Side-chain swaps in a nanobody against an ester cyclase

This site on an ester cyclase from Actinomycetes poses a mixed chemical problem. Its strands carry arginines among valines and small polar residues, while the adjoining loops expose leucine, prolines and an aspartate, so a binder meets charged and nonpolar surface side by side.

Target sequence: MLATQIHQRQWKAVEKYDWEDMRSLYHPDYIYTDNTGTQFPETDTPVAVMRHLHTAFPDVRFSYQDFHSGKADTVSVVEVVCRGTHLGPLGDIPPTGRTVVSHACHVIEVRDRLIYRERDYFDTLSILRQIGAASGR

Starting nanobody: QWQLVESGGGLVQAGGSLRLSCTASGFTLEDQNSGWYRQTAGNEREWVAFIILNGRTRYADSVKGRFTISRDNAKNTVYLQMNSLKPEDTAVYYCATQDRRDVEGPDYWGQGTPVTVSS

This is the structural model for those sequences.
Amino acid sequence: MLATQIHQRQWKAVEKYDWEDMRSLYHPDYIYTDNTGTQFPETDTPVAVMRHLHTAFPDVRFSYQDFHSGKADTVSVVEVVCRGTHLGPLGDIPPTGRTVVSHACHVIEVRDRLIYRERDYFDTLSILRQIGAASGR
Amino acid sequence: QWQLVESGGGLVQAGGSLRLSCTASGFTLEDQNSGWYRQTAGNEREWVAFIILNGRTRYADSVKGRFTISRDNAKNTVYLQMNSLKPEDTAVYYCATQDRRDVEGPDYWGQGTPVTVSS
Repeated sequence: MLATQIHQRQWKAVEKYDWEDMRSLYHPDYIYTDNTGTQFPETDTPVAVMRHLHTAFPDVRFSYQDFHSGKADTVSVVEVVCRGTHLGPLGDIPPTGRTVVSHACHVIEVRDRLIYRERDYFDTLSILRQIGAASGR
Repeated sequence: QWQLVESGGGLVQAGGSLRLSCTASGFTLEDQNSGWYRQTAGNEREWVAFIILNGRTRYADSVKGRFTISRDNAKNTVYLQMNSLKPEDTAVYYCATQDRRDVEGPDYWGQGTPVTVSS
């Protein structure tokens, strides 16, 4: 099984809000690493992340380029553009109605035909500035 | 080319009602996400209401229970029904639309329709 095929199924589940199909993709020893390097070993983390994203940005949409494989087809990388309107709470930040565009690099590693490792790279400060929650000078 | 035209603004007494319309030309609102925003002099535009492609709606806390956003696909028009109007609702109201199929594309804005709520 190619890592890019599993990666494409993951993003199809995200687009369709198919949380059951999304949950079925993950290895029991799965670890998610967020953009700060913090690790979350729970297999429900990906669904929880997407549920929180959809709460803050209920209209969230993704544009992604070709999936790139590496490491003998065990790793897949995609560049993703994420767009949403801040229409629900984002942590303690009440909805602002502002549009957010976020660029991310999304990486998975596959083992036993399941997502074994997942890493996200995106700019949190850019998101906060776009919604007016970062009072920088 | 994409155009949005707002109408229905005007002068109304506090407690009254107005219905704003936003009609699109050059594209179909059915495929888009749309919202209403408002702006007073010297301030940034603030969000009022939003309707998503699937028909779900969201409202700013300041207008919940008083304002209703809706979409009429046959007329290619988004409406804002404003009830129980207050002087604080006085602003220029703008319609905005997002092309959901072009994640990296711009937002599209109308020219605005002024609303004045007298006390």

Numbering is sequential along each chain and follows no antibody scheme. All structures and binding effects here are computed and would need testing by experiment.

At the start, the nanobody's framework and second binding loop, CDR2, lie around target Leu87, while CDR3 runs along the strands bearing target Arg61 and Arg83. Each trial makes one swap in the baseline, the best design so far, and is ranked against it.

Trial 1. Q: What does Glu104→Asp do in CDR3? A: It is predicted to be deleterious and is not kept. Glu104 rests against target Val81, whereas the aspartate variant cannot be placed reliably. Since the charge is unchanged, glutamate's extra methylene may be needed to reach the valine.

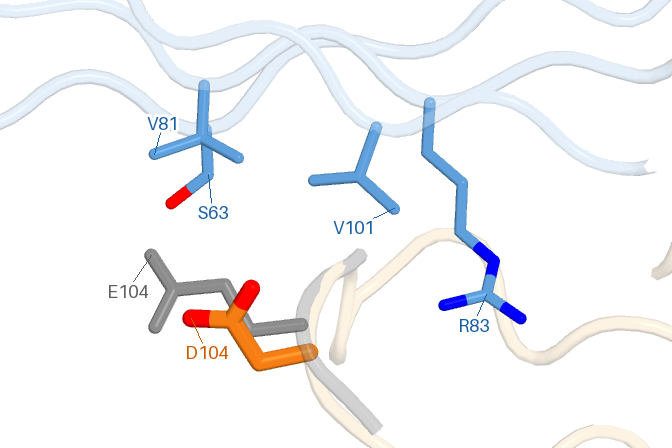
Glu104→Asp, with the old side chain gray, the new one orange and target Ser63, Val81, Arg83 and Val101 blue. Only one of the repeated predictions is pictured each time, with dashes for its possible hydrogen bonds; the discussion ignores those that don't recur across predictions.

Trial 2. Q: How does Asn33→Phe fare in CDR1? A: It scores below the baseline and is dropped. Asn33 only grazes target Asp59 and Arg61, and with phenylalanine the binding geometry becomes uncertain. A large nonpolar ring probably fits poorly beside these charged residues.

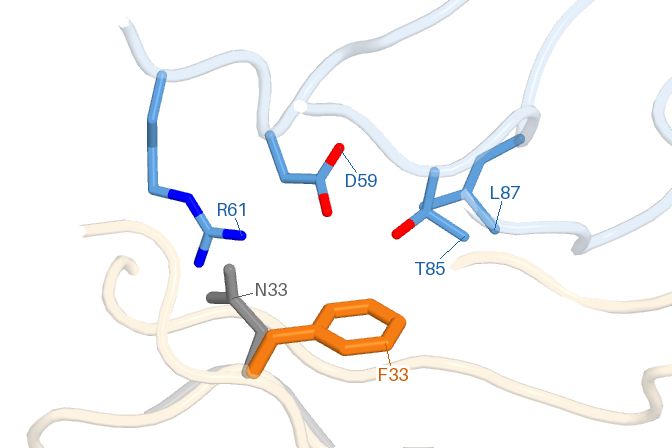
Asn33→Phe, overlaid on the earlier design's pose, with target Asp59, Arg61, Thr85 and Leu87.

Trial 3. Q: What about Asn33→His? A: This swap is expected to hurt, so asparagine stays. Its faint contacts with target Asp59 and Arg61 give way to a complex that cannot be modelled with confidence. Histidine is polar, which suggests that ring size or shape is the shared difficulty.

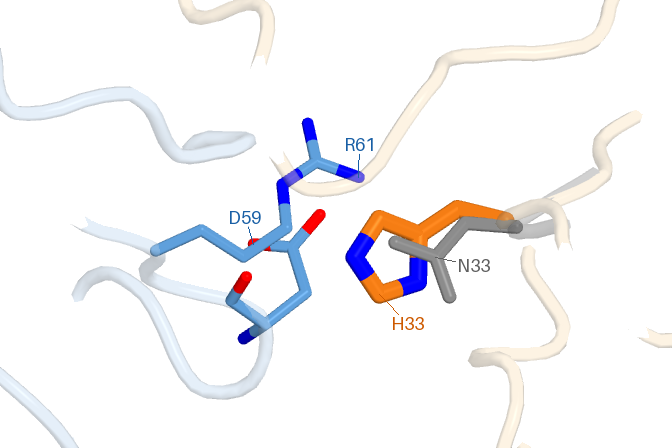
Asn33→His, overlaid on the earlier design's pose, with target Asp59 and Arg61.

Trial 4. Q: What follows from Arg58→Phe in CDR2? A: The modelled interface improves greatly, and this variant becomes the baseline. The binder's arginine lies against target Leu87, and phenylalanine keeps that contact while adding target Pro58. An aromatic ring likely covers this nonpolar pair better than a flexible, charged side chain can.

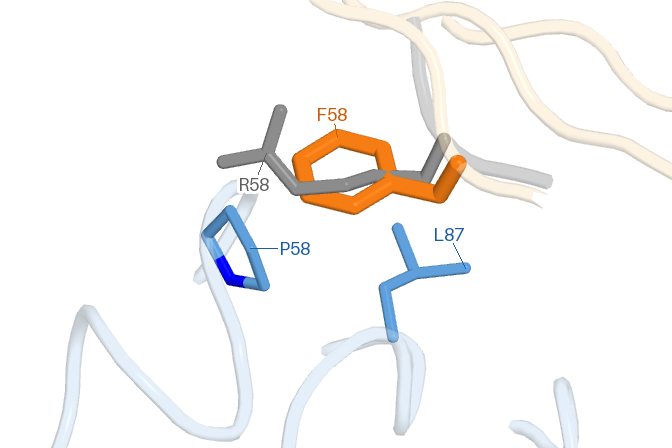
Arg58→Phe beside target Pro58 and Leu87.

Trial 5. Q: How does Val103→Ser in CDR3 compare? A: It is predicted to be deleterious, and valine is retained. Val103 nestles among target Arg61, Phe62, Ser63, Val81 and Arg83. Serine preserves the backbone hydrogen bond to Arg83 but loses that packing, and binder Glu104 slips off Val81. A new hydrogen bond from binder Asn33 to target Asp59 apparently cannot make up for the lost nonpolar contact.

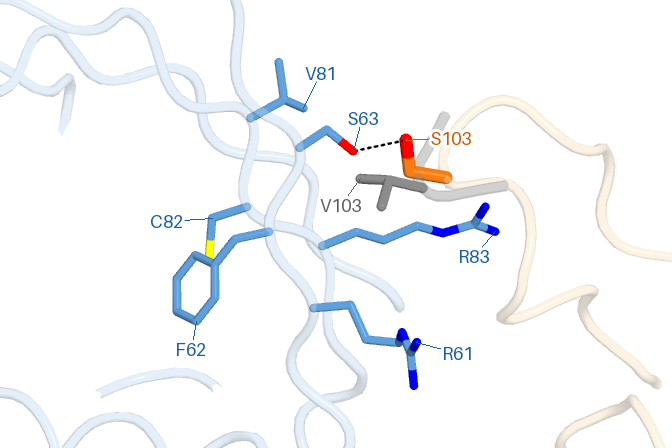
Val103→Ser among target Arg61, Phe62, Ser63, Val81, Cys82 and Arg83.

Trial 6. Q: What is the effect of Arg100→Lys in CDR3? A: It is predicted to be neutral, leaving the baseline as it is. Arg100 lies along target Arg61 and makes a backbone hydrogen bond to it. Lysine hardly reaches that residue, and binder Val103 loses its packing against target Arg83. The contacts do not explain why these losses cost so little.

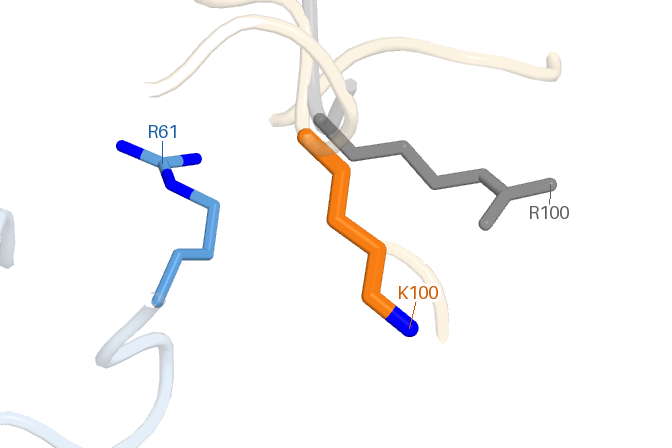
Arg100→Lys next to target Arg61.

Trial 7. Q: Where does Gln98→Asn in CDR3 rank? A: It scores above the baseline and is carried forward. Binder Gln98 hydrogen-bonds to target Thr85 and Thr99 in the starting model, but in the current baseline it only brushes target Asp59, Arg83 and Thr99. Asparagine makes similarly light contact with Arg83 and Thr85. The shorter amide may fit more easily, though no new bond accounts for the gain.

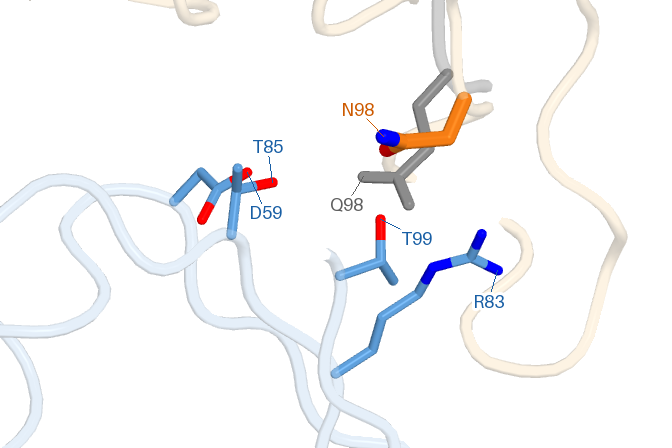
Gln98→Asn with target Asp59, Arg83, Thr85 and Thr99.

Trial 8. Q: What happens with Phe58→Val in CDR2? A: The modelled interface deteriorates sharply, and the swap is discarded. Phenylalanine spans target Pro58 and Leu87, while the valine variant finds no dependable placement. Nonpolar character alone seems insufficient without the ring's reach and broad face.

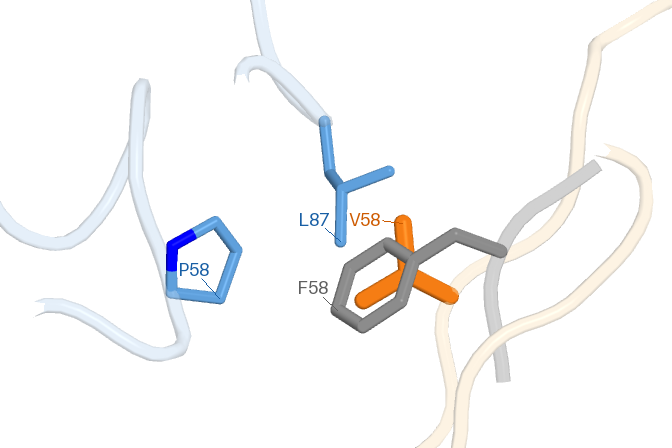
Phe58→Val beside target Pro58 and Leu87.

Trial 9. Q: How does Phe58→Arg, restoring the starting residue, fare? A: It scores far below the baseline, so phenylalanine stays. The ring's contacts with target Pro58 and Leu87 are replaced by an uncertain pose. This agrees with trial 4, now with binder Asn98 present.

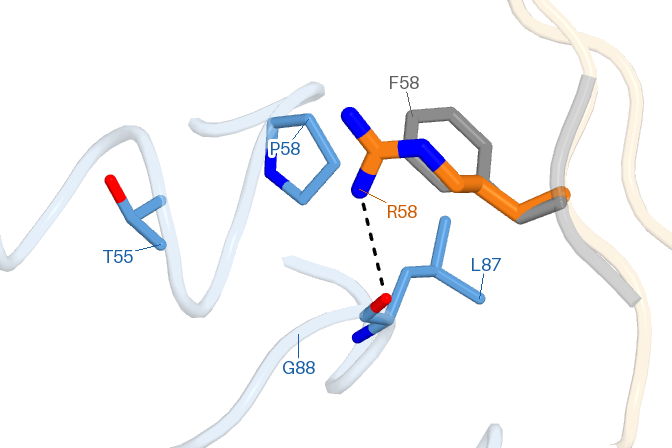
Phe58→Arg with target Thr55, Pro58, Leu87 and Gly88.

Trial 10. Q: What does Asn33→Asp do in CDR1? A: It is expected to make little difference and is not adopted. Asparagine just skims target Asp59. Aspartate forms a salt bridge with target Arg61, and binder Arg100 gains packing there too. However, the new negative charge also sits near Asp59, so attraction and repulsion may roughly cancel.

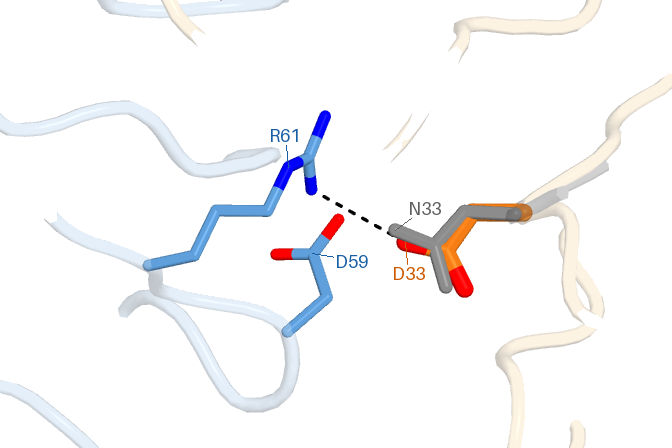
Asn33→Asp near target Asp59 and Arg61.

Trial 11. Q: What comes of Ser34→Met in CDR1? A: It is predicted to be beneficial and joins the baseline. Neither residue makes a consistent contact with the target. Elsewhere, binder Arg100 gains packing against target Arg61, while binder Ile52 loses contact with target Asp59. Methionine may act indirectly by settling the nanobody's own loops, but the contacts leave the cause open.

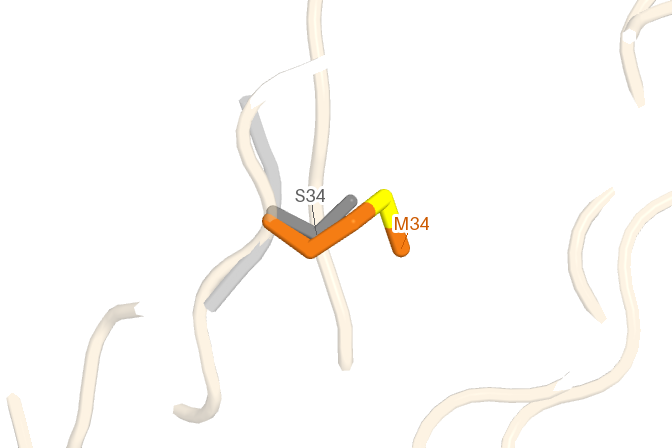
Ser34→Met, with no target residue near enough to be drawn.

Trial 12. Q: How does Asp99→Gln in CDR3 turn out? A: It is expected to hurt considerably, and aspartate is kept. Asp99 makes only glancing contact with target Arg61, as glutamine does with target Arg83. Yet binder Arg100 loses both its backbone hydrogen bond and its packing with Arg61, even as binder Asn33 and Ile52 gain contacts with target Asp59. The aspartate may help hold CDR3 in shape beside this positively charged surface.

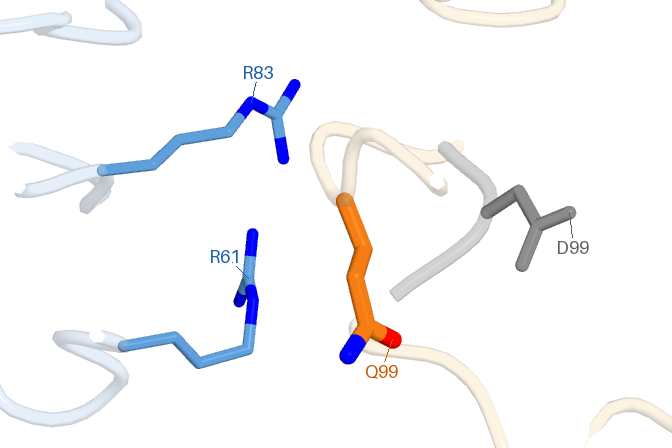
Asp99→Gln, with the old binder overlaid on the new pose, near target Arg61 and Arg83.

Trial 13. Q: What is the result of Phe58→Gln in CDR2? A: It is predicted to be strongly deleterious and is set aside. Where phenylalanine covers target Pro58 and Leu87, glutamine leaves the nanobody's position in doubt. A flexible polar amide is presumably a poor substitute for a ring on this patch.

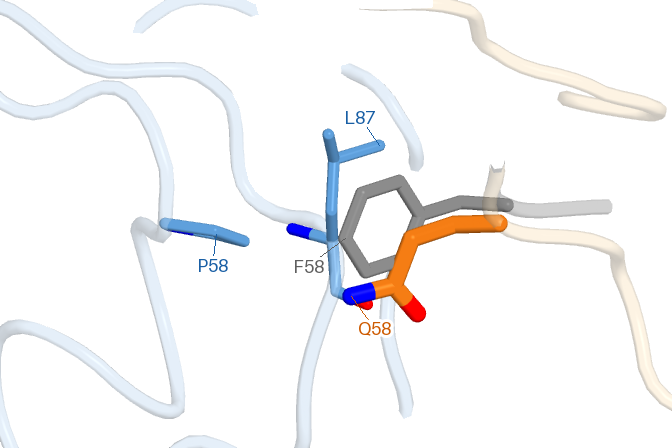
Phe58→Gln beside target Pro58 and Leu87.

Trial 14. Q: What about Phe50→Leu, also in CDR2? A: The modelled interface deteriorates markedly, so the baseline stands. Phe50 presses against target Thr85 and Leu87, and the leucine variant yields no trustworthy arrangement. Leucine is still hydrophobic, so the ring's size and flatness probably matter.

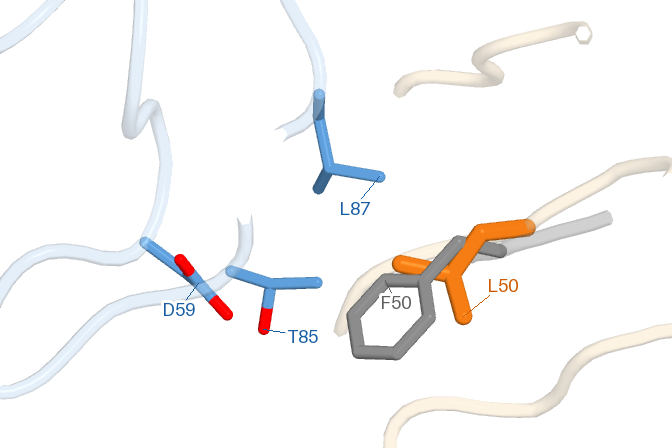
Phe50→Leu with target Asp59, Thr85 and Leu87.

Trial 15. Q: How does Asn98→Asp in CDR3 compare? A: It scores about level with the baseline, and asparagine remains. By now Asn98 sits against target Arg83. Aspartate keeps that contact and adds salt bridges to target Arg61 and Arg83. The cost of stripping water from the charged groups may offset their attraction.

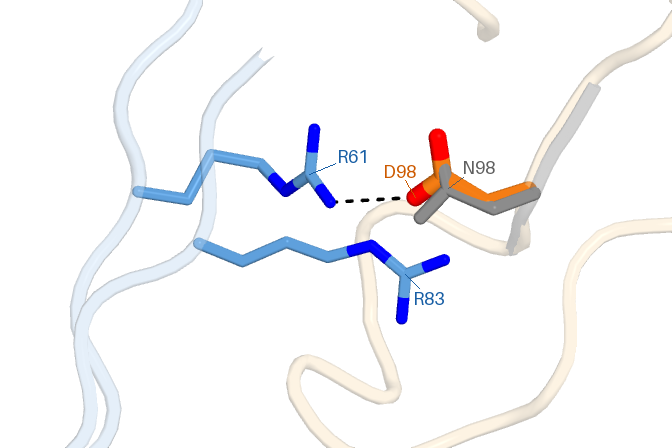
Asn98→Asp near target Arg61 and Arg83.

Trial 16. Q: What does Asp102→Pro do in CDR3? A: It is expected to hurt substantially and is not kept. Asp102 scarcely meets target Arg83, and proline has no lasting target contact. Nearby, binder Asn98 comes away from Arg83, while target Arg61 loses its backbone hydrogen bond with binder Arg100 and its packing with binder Val103. Proline's restricted backbone plausibly bends the loop and displaces these neighbours.

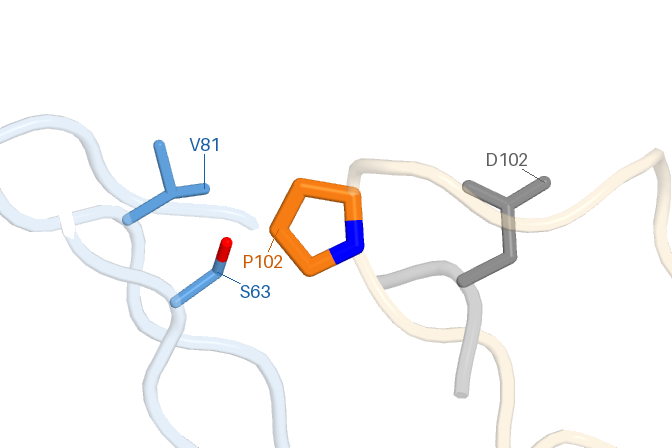
Asp102→Pro, with the old binder overlaid on the new pose, near target Ser63 and Val81.

The highest-ranked variant is that of trial 11, carrying Ser34→Met/Arg58→Phe/Gln98→Asn. It scores far above the start, and its interface is predicted with confidence.

Final sequence: QWQLVESGGGLVQAGGSLRLSCTASGFTLEDQNMGWYRQTAGNEREWVAFIILNGRTFYADSVKGRFTISRDNAKNTVYLQMNSLKPEDTAVYYCATNDRRDVEGPDYWGQGTPVTVSS

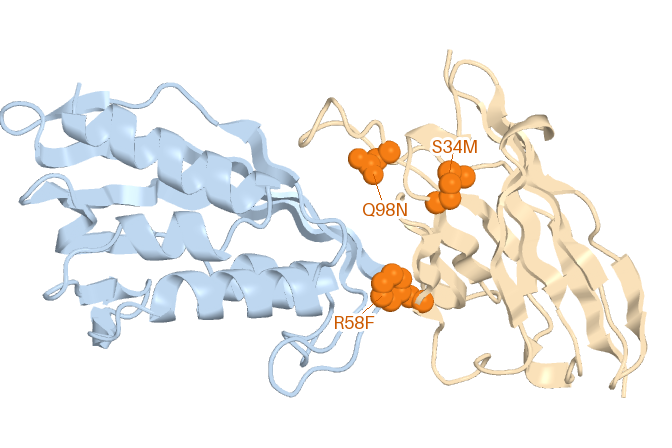
The whole final complex, with the target pale blue, the binder pale orange and side chains that differ from the start as orange spheres.

For this target, the predictions favor aromatic cover around its Leu87. Binder Phe58 joins that residue to target Pro58 and ranks far above arginine, valine or glutamine, while binder Phe50 reaches target Thr85 and is strongly preferred to leucine. Framework Trp47 also lies on this patch, with binder Tyr37 hydrogen-bonding to the backbone of target Gly97 and binder Glu44 pairing with target Arg98, though no trial varies these three.

Along the strands, the models favor a CDR3 with nonpolar valine at 103, the longer acid glutamate at 104, and a short asparagine or aspartate at 98. Binder Arg100 makes a backbone hydrogen bond to target Arg61, binder Val103 and Gly105 do the same with target Arg83, and binder Asp107 adds a salt bridge there. Binder Met34, Asp99 and Asp102 are preferred despite little direct contact. The predictions argue against rings at binder position 33, glutamine at 99, proline at 102 and serine at 103, and they show no clear reward for extra salt bridges from positions 33 or 98.